# A minibinder against methyltransferase-like 26

The target was methyltransferase-like 26 from Palaemonidae, or possibly one domain of it. The surface covered by the binder centred on a helical stretch bearing serines, glutamates and a phenylalanine, with nonpolar loop residues nearby and a charged patch near the N-terminus. The starting design, a 92-residue minibinder, met it with its first helix, the following loop and the edge of its sheet.

Target sequence: MSEAKIVVEAAEKNKDPIFKVLEKVIPEKFGGDASLSALEISSGSGQHAVYFAERFPKITFQPSDVEEKYIASIKEYISGAKLQNVKEPIVIDVSKPTSEWATTVAEKSLDVIININMIHITPYNCTEGLFAAAGKLLRAGGIMATYGPYAIHGEITPESNVSFNESLKSQNAEWGLRDIDDLEKEAKKNGLTFDAMFDMPANNKTLIWVRSDSE

Starting binder sequence: EVDLDDYEPDVTVEDNTLTVAVKDKDAGRAYLVRTNFQLFMQVFVDIEAEDTDDGYEFSLTMLDEDDVDSDLKKIKKIFSDKGLDFEYEDLT

Co-folded model of the target and the binder:
Amino acid sequence: MSEAKIVVEAAEKNKDPIFKVLEKVIPEKFGGDASLSALEISSGSGQHAVYFAERFPKITFQPSDVEEKYIASIKEYISGAKLQNVKEPIVIDVSKPTSEWATTVAEKSLDVIININMIHITPYNCTEGLFAAAGKLLRAGGIMATYGPYAIHGEITPESNVSFNESLKSQNAEWGLRDIDDLEKEAKKNGLTFDAMFDMPANNKTLIWVRSDSE
Amino acid sequence: EVDLDDYEPDVTVEDNTLTVAVKDKDAGRAYLVRTNFQLFMQVFVDIEAEDTDDGYEFSLTMLDEDDVDSDLKKIKKIFSDKGLDFEYEDLT
Repeated sequence: MSEAKIVVEAAEKNKDPIFKVLEKVIPEKFGGDASLSALEISSGSGQHAVYFAERFPKITFQPSDVEEKYIASIKEYISGAKLQNVKEPIVIDVSKPTSEWATTVAEKSLDVIININMIHITPYNCTEGLFAAAGKLLRAGGIMATYGPYAIHGEITPESNVSFNESLKSQNAEWGLRDIDDLEKEAKKNGLTFDAMFDMPANNKTLIWVRSDSE
Repeated sequence: EVDLDDYEPDVTVEDNTLTVAVKDKDAGRAYLVRTNFQLFMQVFVDIEAEDTDDGYEFSLTMLDEDDVDSDLKKIKKIFSDKGLDFEYEDLT
């Protein structure tokens, strides 16, 4: 079979809880009738992109990933969904400055950036790149949503998150849960502020970051 | 690398929850660390873990109640590949 579609169980588990946060936050920030542009960084299989696009018909979604297997999977999800508001995936290595990306994304062109389950399972320079890209690509008042497990004020809770953090480090010493305090410092460097934290199933969080009005 | 067979793990299944109890905290915790990533990637479960008076306990709650048998087979394979073979009674 030439089917390249990848199914990730974590994405099936978290897609609706994440949608519920976006469903609350996006109308609060932009109003209910606005046509918006969203970039998903590290879309993985593509399961979230089609799930959100189906439920937000006025938002145009740009999925992306760096790995060819994920690009192929995203294309299969898009083809099967027959949606008008999801673009073909683009290749983004978020560890690189936006000027080095193979596809140009215009500065200050985005209302929303979405990043799901990347920060803890990549080297920190991907997190640095994510916040730098958000600062450059979001328009004033635009938001970034980041979903995953986090440390808070130097503490990882509960024990299952402690275990998960150690499991990640055993896969790659550069991986691990990041502290929201450190992410807030990274956000500030890039003109973003920490706006909200939402509790999610399985001891995860969705964090909302807002690009400040200053140019 | 932890071999749980040396610590006589107690594996029980009750409804949609598989529980592993181990009478050595370090062995139990290390085993969960070794398997946690694969469980996260391959099965639709929530994981809870805690110290007990004489060891360590962790549980996997299978979130799709219609797929419990399928998910148990996935968990059994993951554990078998990581050095824990277990049987469970079909009590419910």

All structures and binding outcomes here were computed from models, not measured. Each candidate was compared with its parent, the best design up to that point.

## Helix 1 and the edge of the sheet

The first candidate carried F37L in binder helix 1. F37 had rested against target I121, L168 and Q171, with a backbone hydrogen bond to S167. The predicted effect was detrimental. Leucine touched F164 and Q171 but lost the other contacts, and new salt bridges elsewhere (binder D71 to target K13, binder K74 to target E9) did not compensate. The shorter side chain probably could not span the patch that the ring had covered.

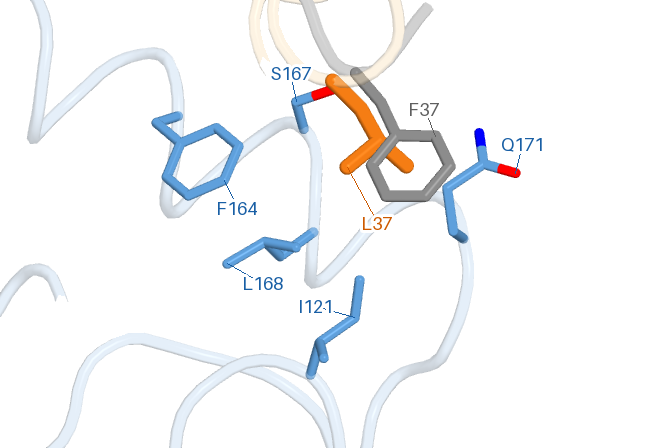
F37L beside target I121, F164, S167, L168 and Q171, with the old side chain gray, the new one orange and target residues blue. These views use one predicted model apiece and draw its polar contacts as dashes; the discussion ignores those that don't recur across predictions.

L32E, in the same helix, replaced a leucine that lay against target S163. In the model it seemed to hurt binding badly, and no reliable placement of the binder emerged. A negative charge near target E159 and E166 may have been repelled.

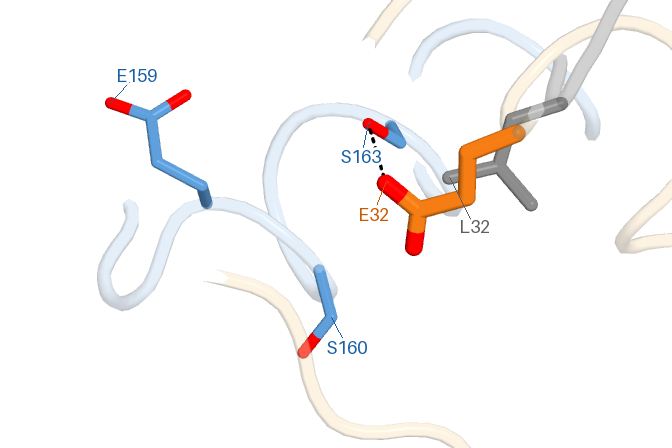
L32E with target E159, S160 and S163.

A49L enlarged an alanine on binder strand 3 that touched target E159. Predicted binding moved sharply downward, and the bound arrangement was again uncertain. The sheet may have sat too close to the target to admit a leucine.

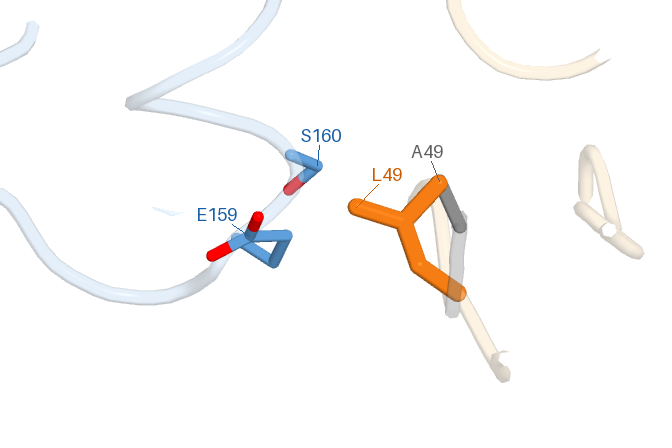
A49L with target E159 and S160.

## The loop and the middle of the interface

F44L changed a binder loop residue whose ring lay against target E12 and K13. The calculations indicated that it favored complex formation, and this candidate became the parent. Leucine kept only the K13 contact. That loss did not explain the gain, though it suggested that touching E12 was dispensable.

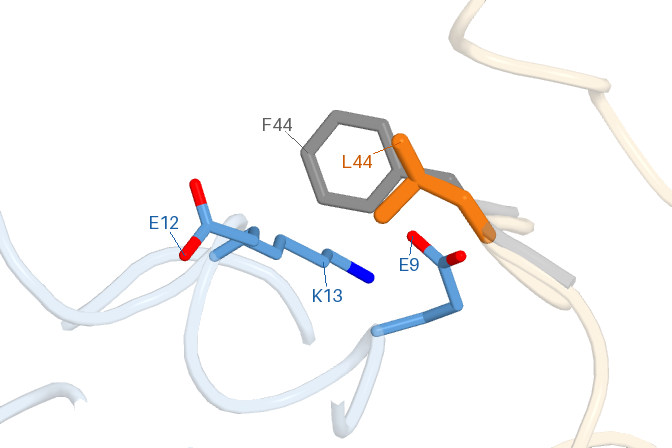
F44L with target E9, E12 and K13.

The next candidate combined N36H in helix 1 with L44Y. N36 had hydrogen-bonded to target S163 and the S160 backbone and touched F164, while L44 leaned on K13. With both mutations, predicted binding appeared enhanced, and both were carried forward. H36 lay against S160, S163 and F164, keeping the S163 hydrogen bond and forming one to the F164 backbone. Y44 reached E9 as well as K13, and binder F37 regained contact with I121. Histidine offers both a flat face and polar nitrogens, which plausibly suited this mixed surface, but neither mutation could be credited alone.

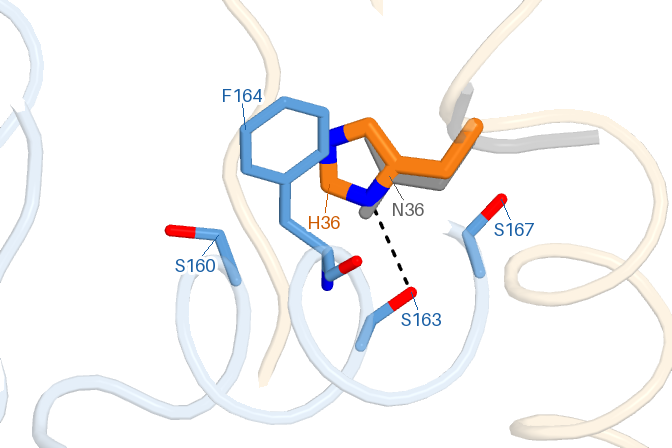
N36H with target S160, S163, F164 and S167.

E48N altered a strand 3 glutamate that only grazed target S160. By prediction, this variant may well bind as tightly as the parent, which was retained. Asparagine made no lasting contact, although binder M41 picked up target V8. Position 48 seemed peripheral.

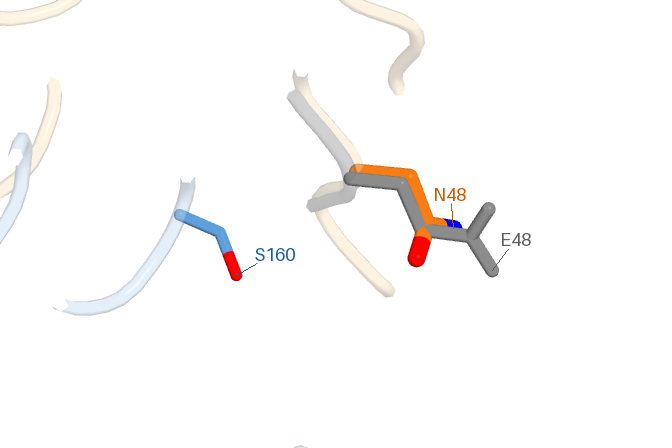
E48N with target S160.

H36I was paired with Y56F on strand 4. H36 had been hydrogen-bonded to target S163 and F164, and Y56 to E159. The computed verdict was strongly detrimental. Both replacements still touched the same target residues, but without those bonds. Binder F37 also lost its S167 bond and a contact with W175, and F40 left A10. Stripping away polar partners was a likely cause, though the two mutations' shares were unresolved.

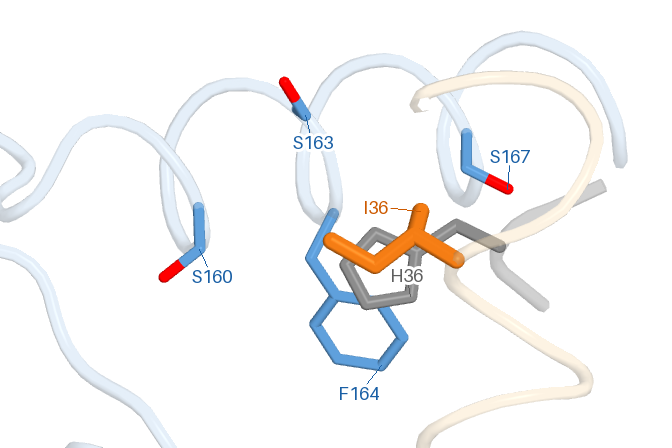
H36I with target S160, S163, F164 and S167.

## Strand 3 beside E159 and S160

A49T changed the alanine that now touched both target E159 and S160. It seemed to hurt modelled binding severely. Threonine kept both contacts, and binder D51 even moved away from the like charge of E159, so the contacts offered no explanation. Together with A49L, the result suggested little room beyond a methyl group.

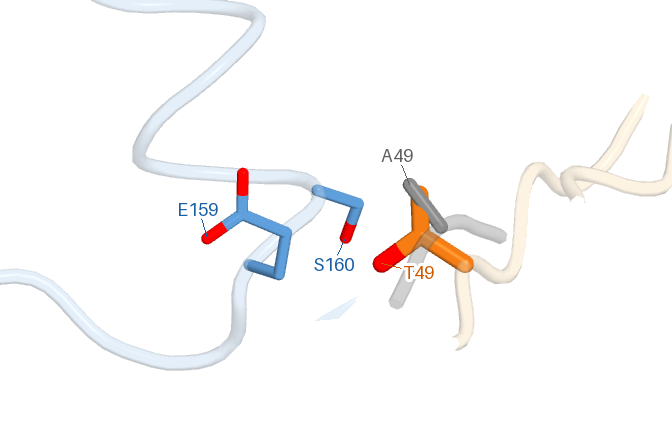
A49T with target E159 and S160.

I47L and A49K were then tried together. I47 had only brushed target S160, while A49 sat against E159 and S160. Predicted binding fell steeply, and the model settled on no dependable complex. Lysine might in principle have paired with E159, but its bulk fitted the crowding inferred at position 49. A contribution from I47L could not be excluded.

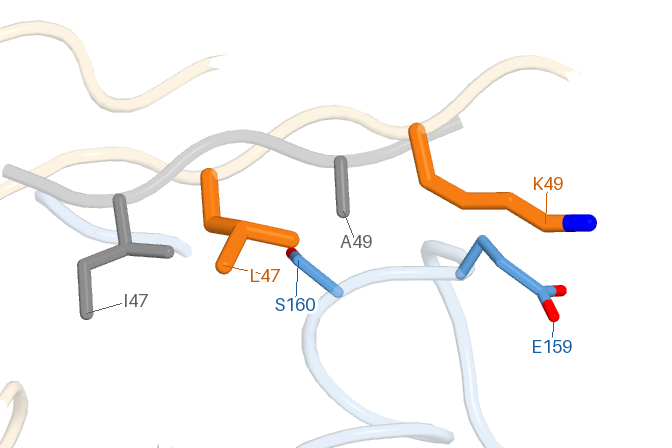
I47L and A49K with target E159 and S160.

## The nonpolar face of helix 1

F40V shortened a binder side chain that touched target A10 and F164. The calculations indicated that it favored association, and it was adopted into the parent. Valine kept F164 and gave up A10. A compact group may have let the helix seat more comfortably, although the contacts alone did not show why.

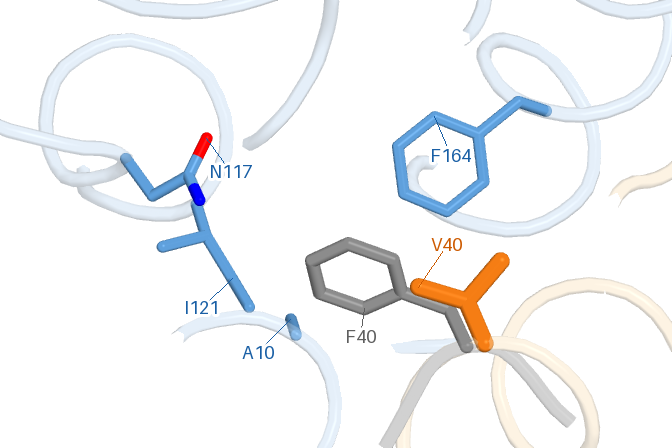
F40V with target A10, N117, I121 and F164.

V33F came with F37D. V33 had nestled against target S163, E166 and S167, and F37 had covered I121, L168, Q171 and W175, each with a backbone hydrogen bond to S167. In their presence, predicted binding appeared greatly diminished, with no trustworthy binding geometry. Crowding at 33 or a charge against the nonpolar patch at 37 could each have been responsible.

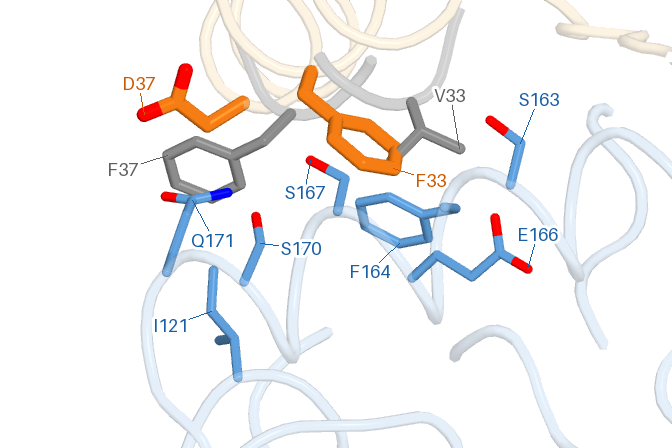
V33F and F37D with target I121, S163, F164, E166, S167, S170 and Q171.

V33P changed only the valine against target S163, E166 and S167. The model suggested that this variant may well bind less tightly than the parent. Proline preserved the local contacts and binder I47 gained a backbone bond to S160, but V40 lost F164 and Y56 lost its hydrogen bond to E159. Proline lacks a backbone NH and may have distorted the helix enough to shift the binder.

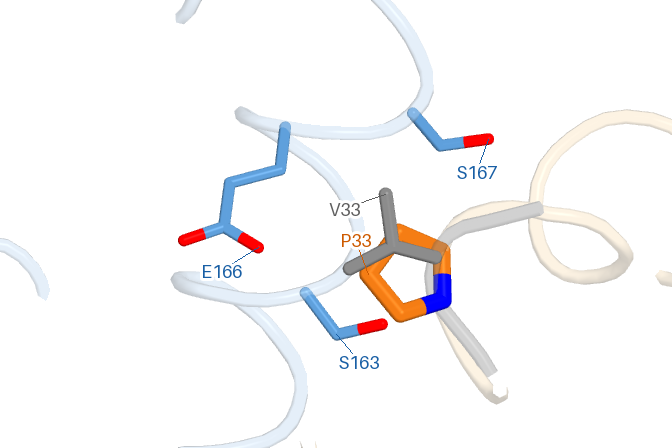
V33P with target S163, E166 and S167.

F37Y added a hydroxyl to the ring covering target I121, L168, Q171 and W175. The predicted effect was inconsequential, and F37 stayed. Tyrosine reproduced all of its contacts, including the backbone bond to S167. Set beside F37L, this suggested that a large aromatic ring was what mattered.

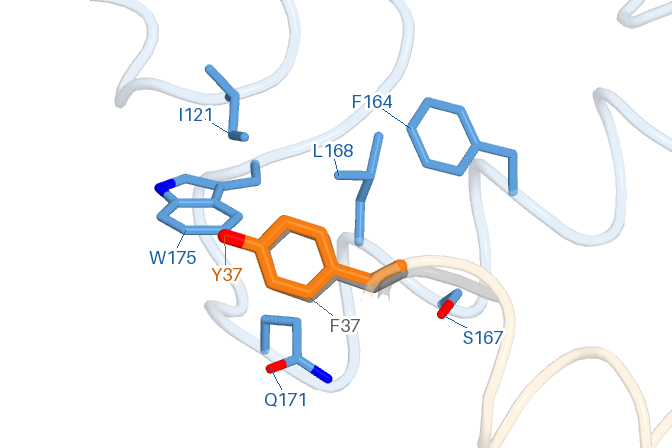
F37Y with target I121, F164, S167, L168, Q171 and W175.

## The K13 patch and helix 1

Y44M replaced the loop tyrosine lying against target E9 and K13. It seemed binding-neutral in the model and was not kept. Methionine retained both contacts and added E12. The site apparently did not require a ring, perhaps because the flexible stems of these charged residues could accommodate different shapes.

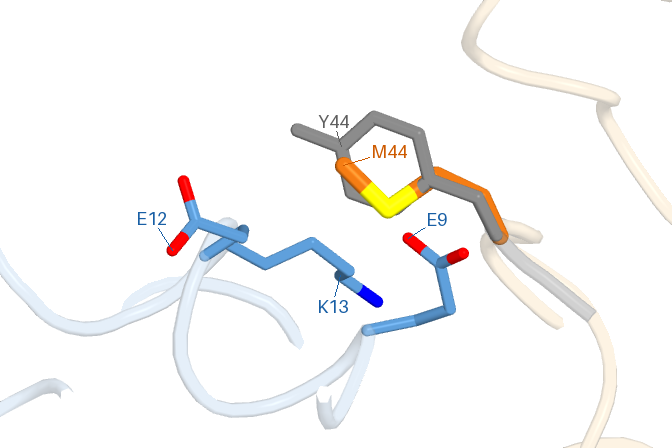
Y44M with target E9, E12 and K13.

D46N removed the charge from a strand 3 aspartate that formed a salt bridge with target K13. Predicted binding moved in neither direction, and the parent stood. Asparagine lost the bridge and only skimmed A202. The ion pair probably contributed little, as is common for those exposed to water.

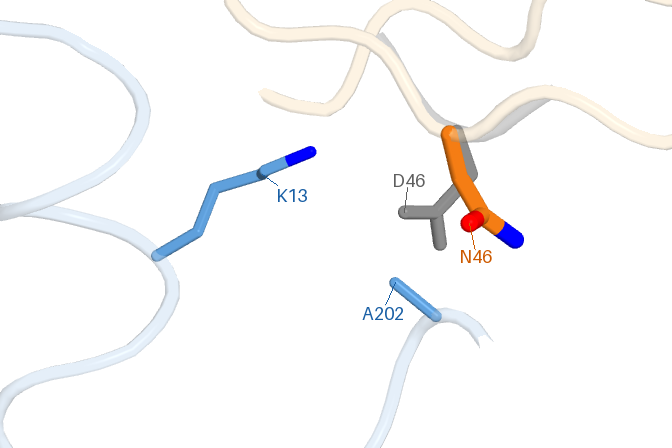
D46N with target K13 and A202.

L32T was combined with F37H. L32 had touched target S163, and F37 the patch around I121, L168, Q171 and W175. The calculations indicated that the pair strongly disfavored complex formation, and they yielded no convincing docked structure. Both mutations made the helix face smaller and more polar, which probably cost nonpolar burial, but their effects could not be separated.

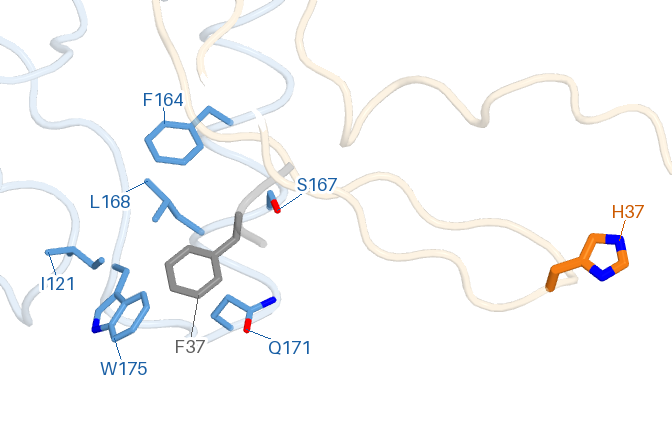
F37H, laid onto the parent's pose, with target I121, F164, S167, L168, Q171 and W175.

## The resulting interface

The best design was the F40V candidate, which differed from the start by N36H, F40V and F44Y, the last reached by way of leucine. It was predicted to bind far better than the starting design, with a confidently modelled interface.

Final binder sequence: EVDLDDYEPDVTVEDNTLTVAVKDKDAGRAYLVRTHFQLVMQVYVDIEAEDTDDGYEFSLTMLDEDDVDSDLKKIKKIFSDKGLDFEYEDLT

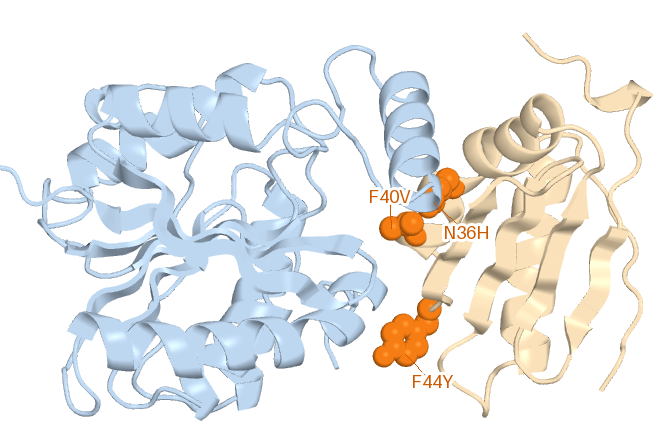
The whole final complex, with the target pale blue, the binder pale orange and side chains that differ from the start as orange spheres.

The predictions favored a binder whose first helix carried the interface along target S160 to Q171. They preferred phenylalanine or tyrosine at binder position 37 over target I121, L168 and W175, a compact valine at 40 against F164, and the original leucine and valine at 32 and 33 beside S163. Hydrogen-bonding rings at 36 and 56, facing S163 and E159, also appeared useful, though neither was tested alone. Position 49 called for alanine, the smallest residue tried there.

Around target K13 the predictions were more permissive: tyrosine and methionine served equally at binder position 44, and the charge at 46 was optional, as was that at 48 near S160. What they argued against was extra bulk at 49, an acid at 32, proline at 33 and giving up the large aromatic ring at 37.